# Designing a minibinder for an Asp23/Gls24 family protein

Our target is an Asp23/Gls24 family envelope stress response protein from Corynebacterium.

Here is its sequence: MAAVDDPVSQDTARRVEAAVLALPGVAALSSGEFSEVALLYPGARVRGLRLSNSEVVPRLEVHVVADLRAAGNLYELSERVRATAAAHVRFPVDVIVADAVDGSASSAAPSARRVK

And here is our starting minibinder: SNYENYYFYAKLSHTHKFDGNVYPLKVEIWMSYDPNIPPEIEIYRASKDDPEPPEEVKEEVRKIALKYVGV

In silico complex, binder last:
Amino acid sequence: MAAVDDPVSQDTARRVEAAVLALPGVAALSSGEFSEVALLYPGARVRGLRLSNSEVVPRLEVHVVADLRAAGNLYELSERVRATAAAHVRFPVDVIVADAVDGSASSAAPSARRVK
Amino acid sequence: SNYENYYFYAKLSHTHKFDGNVYPLKVEIWMSYDPNIPPEIEIYRASKDDPEPPEEVKEEVRKIALKYVGV
Repeated sequence: MAAVDDPVSQDTARRVEAAVLALPGVAALSSGEFSEVALLYPGARVRGLRLSNSEVVPRLEVHVVADLRAAGNLYELSERVRATAAAHVRFPVDVIVADAVDGSASSAAPSARRVK
Repeated sequence: SNYENYYFYAKLSHTHKFDGNVYPLKVEIWMSYDPNIPPEIEIYRASKDDPEPPEEVKEEVRKIALKYVGV
């Protein structure tokens, strides 16, 4: 059965996931170093999202991998992610940039360029 | 500074080359939604097996991190 006390429904979580992945400068959602960042549902998970344990009001954490070539800067990216996610929930959103890529430190394929 | 002033957090991996040495690092950045509050930046070796960065390396990496933030 669904998690009874989860303030974020699976449908809402999927909408946040999709909306954030579509933003300029978001390369991926990040599940954390130990795959610990996820919202969990019966038979499913939405990676990159987590509720922080607030004593009064939960906060939604959104963990992303930034693509610095498309992000502008980390401040602009973070605010874009926060505002997008905040449209789907009724509590504060924190943004965690868990990694960043700029194409200069990517794979050893020197002629490869990212197509956006 | 209080957590309430820092809505955004980044933890980045950065390998810095300095004076013929290679320093694998982690860079933590706390960013406020208020652009008048400066970001807080912490820089440290990526693992216990990596060389400790000298202050010159930390200063160079801090400047890079500030560019990523947009300050």

Every structure and outcome we discuss is a computed prediction, untested at the bench.

## Round 1

We begin by changing the binder's serine 13 and valine 69 to glutamate. Predicted binding drops sharply. Ser13 only grazed the target's Asp99, and Val69 its Asn73, Leu74 and Tyr75; now the binder cannot be placed reliably. Negative charge may suit neither the acidic neighbour nor the greasy patch. We keep the starting design.

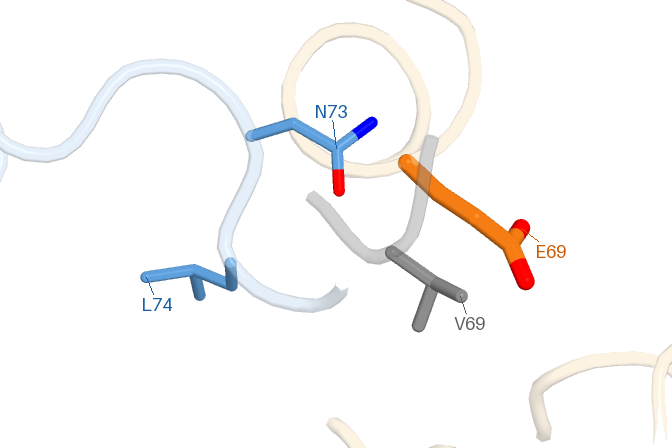
Valine 69 to glutamate, with the old side chain gray, the new one orange, and target Asn73 and Leu74 blue. These views use one predicted model apiece and draw its polar contacts as dashes; the description keeps to bonds found in a majority of the models.

## Round 2

Next come tyrosine 9 to valine, alanine 10 to phenylalanine and tyrosine 68 to arginine. Predicted affinity is badly compromised, so we discard them. Tyr9 paired its backbone with target Val95 and Val97, while Ala10 and Tyr68 met hydrophobic side chains. No trustworthy pose remains, perhaps because of crowding or buried charge.

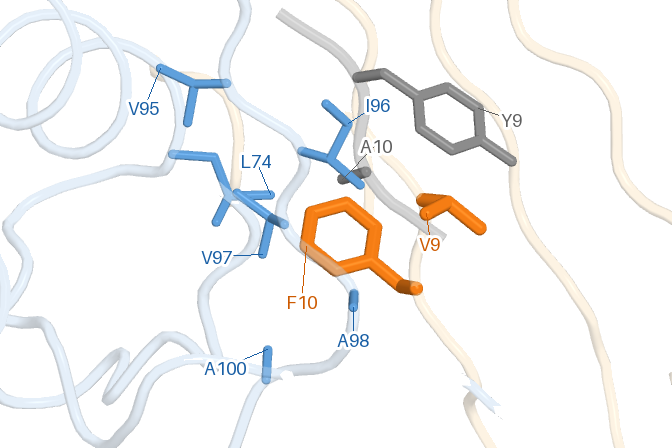
Tyrosine 9 to valine and alanine 10 to phenylalanine, overlaid on the earlier pose beside target Val95, Ile96 and Val97.

## Round 3

We check phenylalanine 8 to methionine with tyrosine 68 to leucine in silico. It looks like an upgrade and becomes the running best. Met8 keeps Phe8's contacts with target Tyr75 and Ser78, dropping the rest, and binder Leu68 still meets target Leu68 and Leu74. Slimmer hydrophobic groups may fit more comfortably, though we cannot credit either alone.

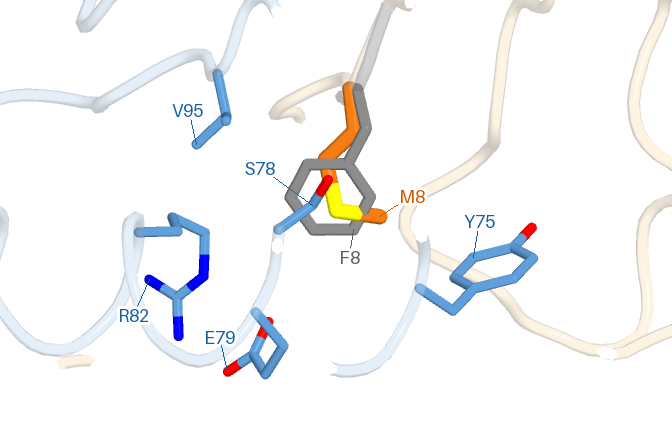
Phenylalanine 8 to methionine, beside target Tyr75, Ser78 and Arg82.

## Round 4

Given tyrosine 7 to proline and tyrosine 33 to lysine, modelled binding rises sharply, and we carry both forward. Pro7 preserves the backbone hydrogen bond to target Val95 and adds contact with Arg82; its ring may steady the entry to the binder's first strand. Position 33, previously disengaged, now hydrogen-bonds through its backbone to target Tyr75 and lies against Arg82, despite their like charges.

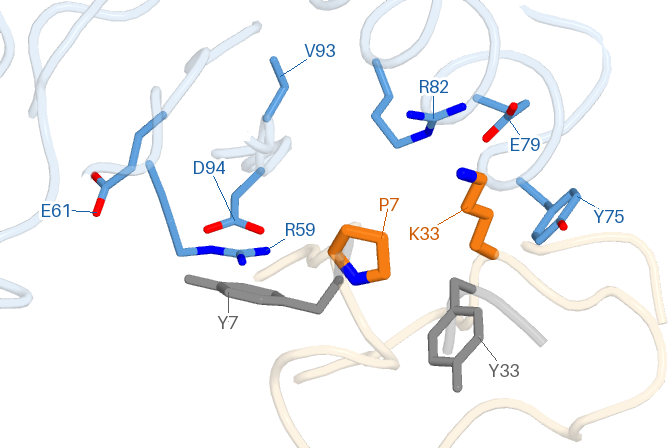
Tyrosine 7 to proline and tyrosine 33 to lysine, near target Tyr75 and Arg82.

## Round 5

For aspartate 49 to phenylalanine and glutamate 56 to lysine, expected affinity is essentially unaltered. Neither position consistently reaches the target, before or after, which probably explains why. The running best stands.

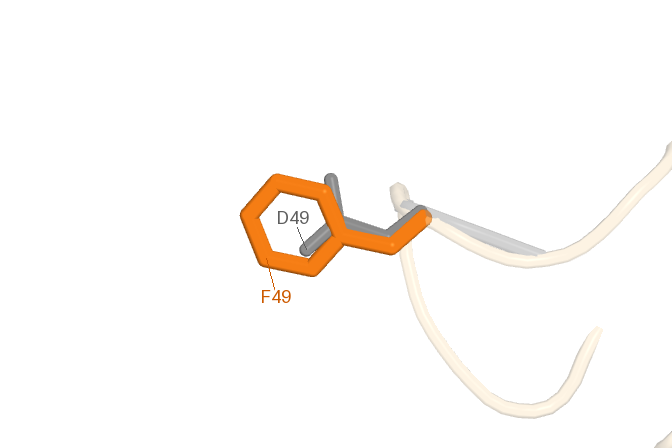
Aspartate 49 to phenylalanine, with the old binder overlaid on the new pose and no target residue nearby.

## Round 6

Now we try methionine 8 to tyrosine, leucine 12 to lysine and serine 32 to valine. In silico, this looks like a major downgrade, and we drop it. Tyr8 gains hydrogen bonds to target Glu79 and Arg82, but the binder moves, and Pro7 and Tyr9 lose their backbone bonds to target Val95. Position 32 also loses its bond to target Tyr75. The new bonds apparently cannot compensate.

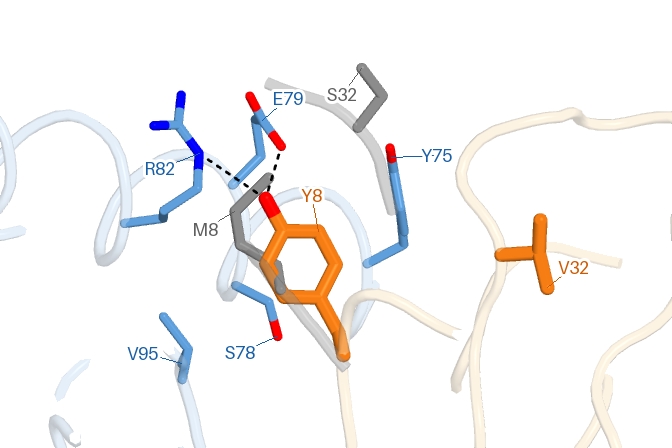
Methionine 8 to tyrosine and serine 32 to valine, near target Tyr75, Glu79 and Arg82.

## Round 7

With asparagine 5 to glycine, lysine 17 to glutamate and lysine 33 to glutamate, predicted binding rises, and all three join the running best. Glu33 keeps the backbone bond to target Tyr75 and replaces the like-charge pairing with a salt bridge to Arg82. That is the likeliest cause, since positions 5 and 17 stay off the interface, although binder Asn2 also gains contact with target Asp94.

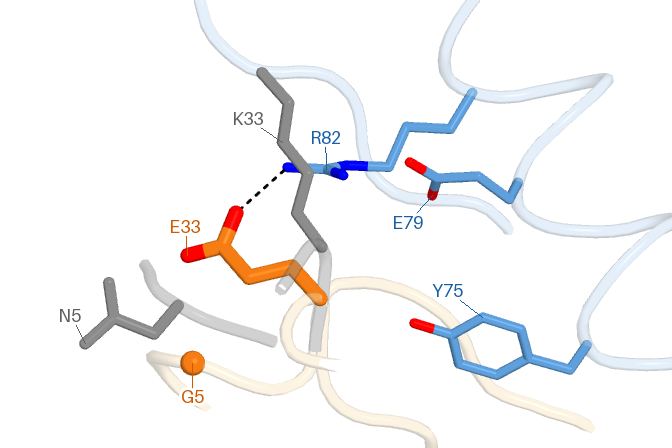
Lysine 33 to glutamate and asparagine 5 to glycine, with target Tyr75, Glu79 and Arg82.

## Round 8

For tyrosine 9 to leucine, histidine 14 to methionine and valine 69 to isoleucine, computed affinity is severely compromised, so none stays. The binder repositions, losing backbone bonds to target Val95 and Tyr75. A new salt bridge from binder Lys26 to the target's Glu33 seems a poor exchange.

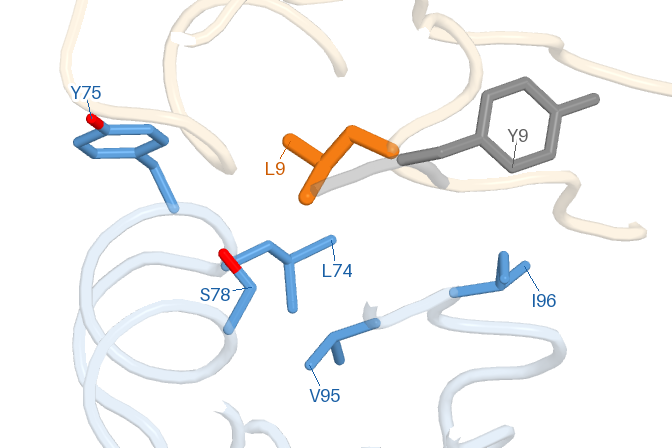
Tyrosine 9 to leucine, near target Tyr75, Val95 and Ile96.

## Round 9

Checked computationally, methionine 8 to aspartate with valine 69 to leucine looks like a steep downgrade, which we reject. Asp8 forms a salt bridge with target Arg82, but gives up Tyr75 and sits near the negative Glu79. Binder Pro7 loses its contacts too. So a salt bridge alone guarantees nothing.

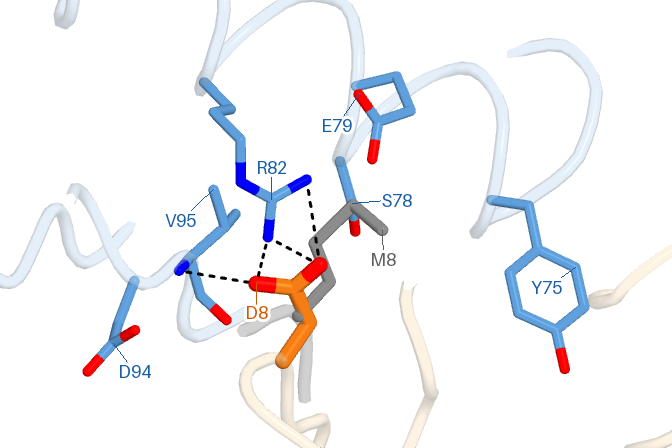
Methionine 8 to aspartate, beside target Glu79 and Arg82.

## Round 10

What about methionine 8 and leucine 68, both to isoleucine? Predicted binding falls steeply, and the running best holds. Ile68 retains leucine's contacts, but in an altered pose Ile8 reaches only target Ser78, where Met8 also spanned Tyr75, Glu79 and Arg82. The branched side chain may lack the reach.

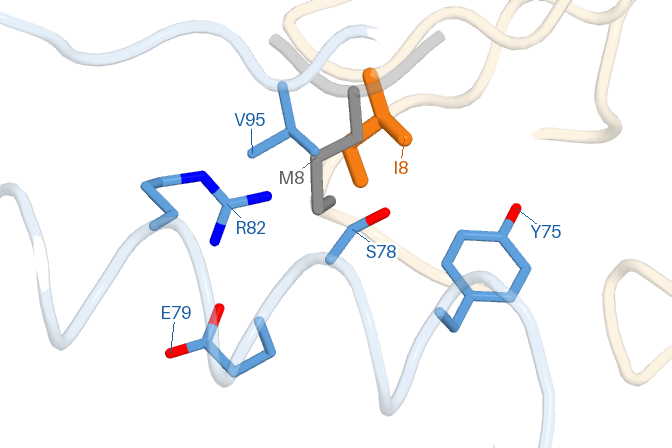
Methionine 8 to isoleucine, beside target Tyr75, Ser78 and Glu79.

## Round 11

For alanine 10 to aspartate and histidine 14 to tyrosine, modelled affinity is heavily compromised, and we keep neither. Ala10 rested on target Val97, while His14 just brushed Arg114 and Val115. Without a dependable new pose, we can only suspect that charge against Val97 is costly.

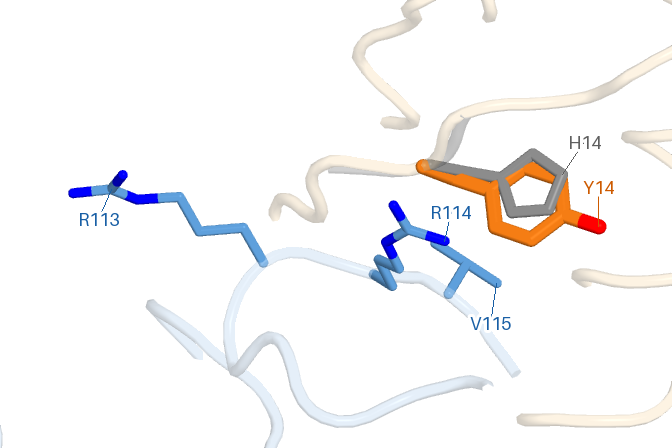
Histidine 14 to tyrosine, overlaid on the earlier pose near target Arg113, Arg114 and Val115.

## Round 12

We model methionine 8 to glutamine with aspartate 34 to threonine; it looks like a large downgrade, so we move on. Gln8 holds only target Ser78, and binder Glu33 loses its salt bridge. Position 34 was marginal already. Glutamine is about as long as methionine, which suggests that nonpolar character matters too.

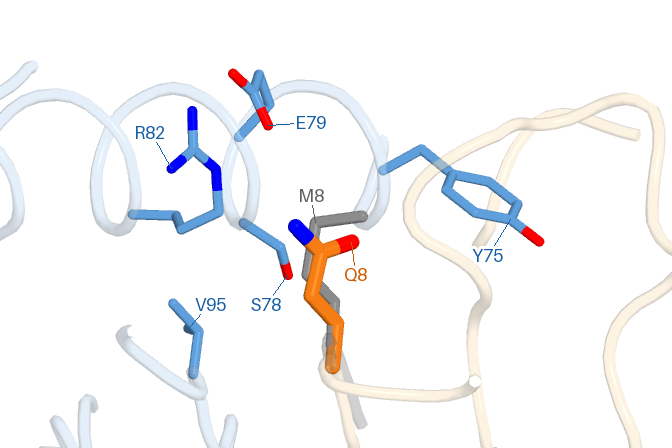
Methionine 8 to glutamine, near target Tyr75, Ser78 and Arg82.

## Round 13

Given proline 7 to threonine and methionine 8 to asparagine, expected binding plunges, and both are dropped. Thr7 keeps the backbone bond to target Val95 but leaves Arg82. Asn8 hydrogen-bonds to target Glu79 but releases Tyr75 and Arg82. Lost packing plausibly outweighs the polar gain.

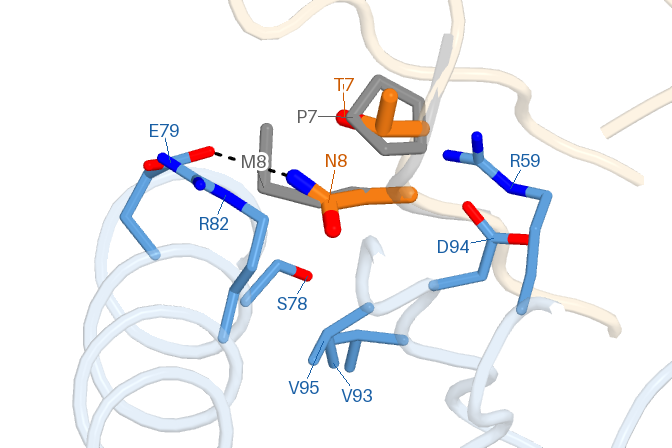
Methionine 8 to asparagine and proline 7 to threonine, near target Glu79, Arg82 and Val95.

## Round 14

For proline 7 to alanine and glutamate 33 to isoleucine, predicted affinity is compromised, though less dramatically, and we leave them behind. Both backbone bonds survive. But Ala7 no longer reaches target Arg82, and Ile33 touches it without a salt bridge, so a looser hold on that arginine may be responsible.

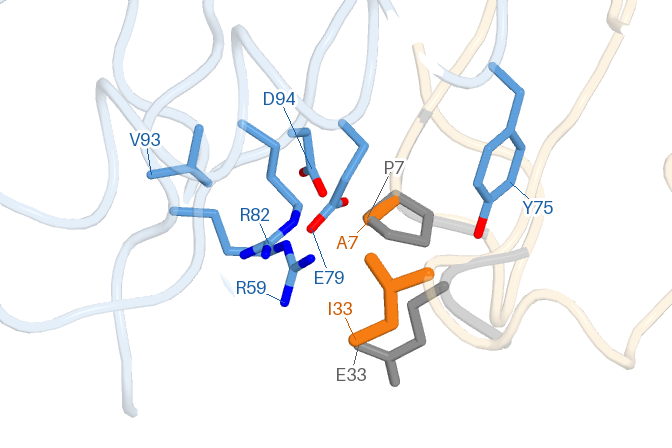
Proline 7 to alanine and glutamate 33 to isoleucine, near target Tyr75 and Arg82.

## Round 15

In silico, serine 13 to histidine with valine 69 to lysine looks like a severe downgrade, so nothing carries over. Position 13 loses faint contacts with the target's tail, and binder Ser32 its bond to target Tyr75. Yet Lys69 keeps its own backbone bond there and adds packing. The contacts hardly explain so large a loss.

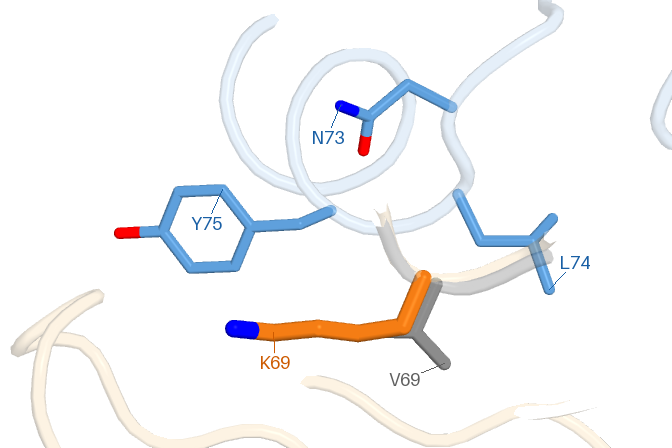
Valine 69 to lysine, beside target Asn73, Leu74 and Tyr75.

## Round 16

With proline 7 to isoleucine and serine 13 to methionine, computed binding drops far below the running best, which we retain. Ile7 reproduces proline's contacts and Met13 stays peripheral, but binder Asn2 and Met8 let go of target Asp94 and Arg82, respectively. Perhaps proline's rigidity helps position its neighbours.

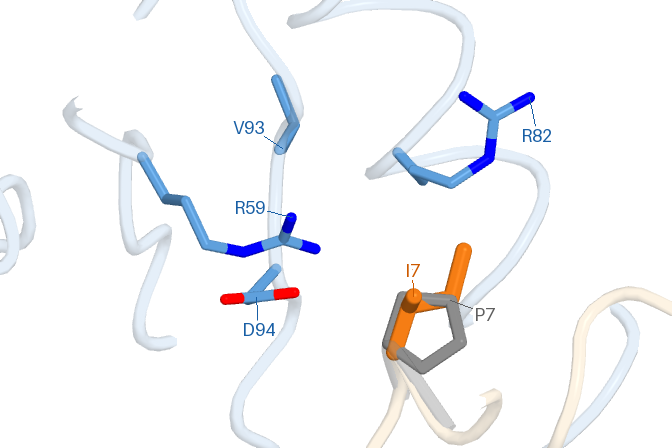
Proline 7 to isoleucine, near target Arg82, Val93 and Asp94.

## Round 17

Take proline 7 to tyrosine, histidine 14 to leucine and valine 27 to isoleucine. Expected affinity is deeply compromised, and we pass. Tyr7 trades target Arg82 for Asp94, Leu14 settles on target Val115, and Ile27 stays clear. The binder shifts and its Glu33 salt bridge breaks, a plausible source of the loss.

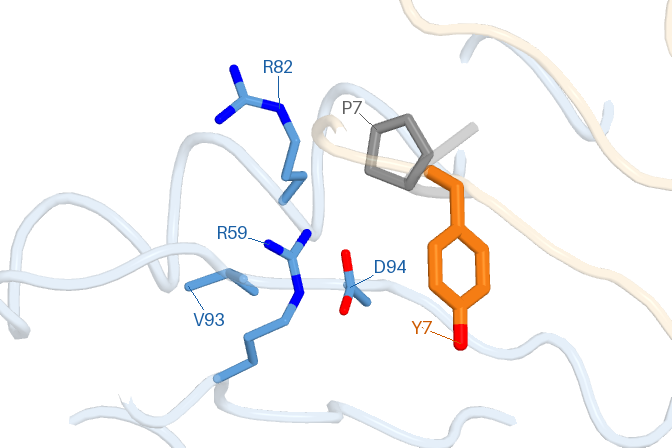
Proline 7 to tyrosine, near target Arg59, Arg82 and Asp94.

## Round 18

We check proline 7 to methionine, alanine 10 to isoleucine and valine 69 to isoleucine. The prediction is a big downgrade, so we set them aside. Ile10 adds contact with target Leu74, but binder Met31 loses it. Positions 7 and 8 release target Arg82, and position 69 its bond to Tyr75. Extra bulk may be displacing existing contacts.

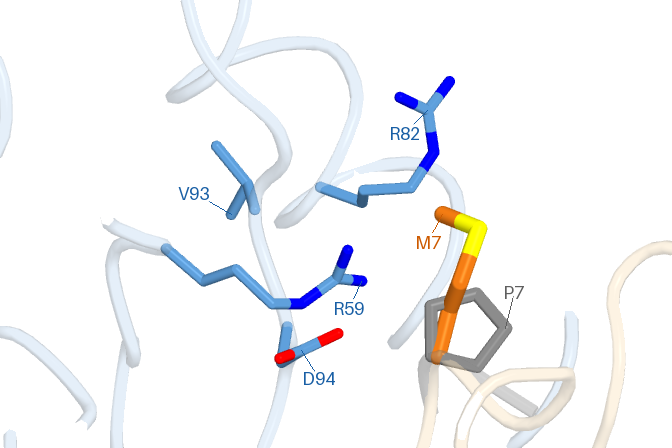
Proline 7 to methionine, near target Arg82, Val93 and Asp94.

## Round 19

Given proline 7 to tyrosine, methionine 8 to leucine and leucine 68 to tyrosine, predicted binding drops heavily. Position 68 keeps its contacts, but the binder sits differently, and positions 7 and 69 lose their backbone bonds to target Val95 and Tyr75. Tyr7's new hydrogen bond to target Arg82 apparently falls short.

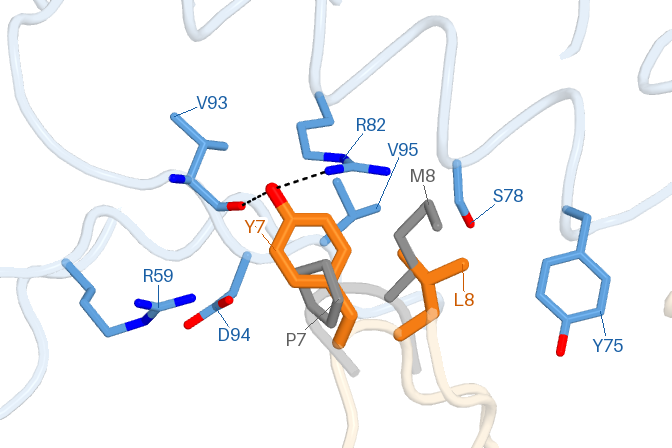
Proline 7 to tyrosine and methionine 8 to leucine, near target Tyr75, Arg82 and Val95.

## What this target wants

Our overall best comes from round 7, includes the mutations of rounds 3 and 4, and is predicted to bind far better than the start, with a confidently modelled interface.

Here is its sequence: SNYEGYPMYAKLSHTHEFDGNVYPLKVEIWMSEDPNIPPEIEIYRASKDDPEPPEEVKEEVRKIALKLVGV

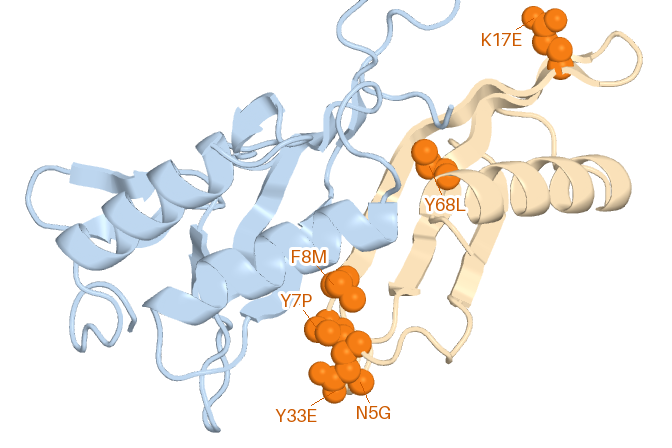
The final complex, with the target pale blue, the binder pale orange, and side chains changed from the start as orange spheres.

So what should you take home? The predictions favor a binder strand that pairs with the target's, with backbone bonds from Pro7, Tyr9 and Lys11 to target Val95 and Val97. They favor rigid proline at 7, flexible, nonpolar methionine at 8 along the target's helix, tyrosine at 9 over target Ile96, and a small alanine at 10.

Nearby, they favor an acidic side chain at 33 facing target Arg82, and hydrophobic Met31 and Leu68 against target Leu74. The backbones of binder Ser32, Glu33 and a compact Val69 hold target Tyr75.

Our mutations always came in groups, so each preference is an inference. Still, the predictions argue against replacing Pro7, against polar, branched or aromatic side chains at 8, and against bulk or charge at 10 and 69. Above all, they disfavor gaining a side-chain contact at the cost of the backbone pairing.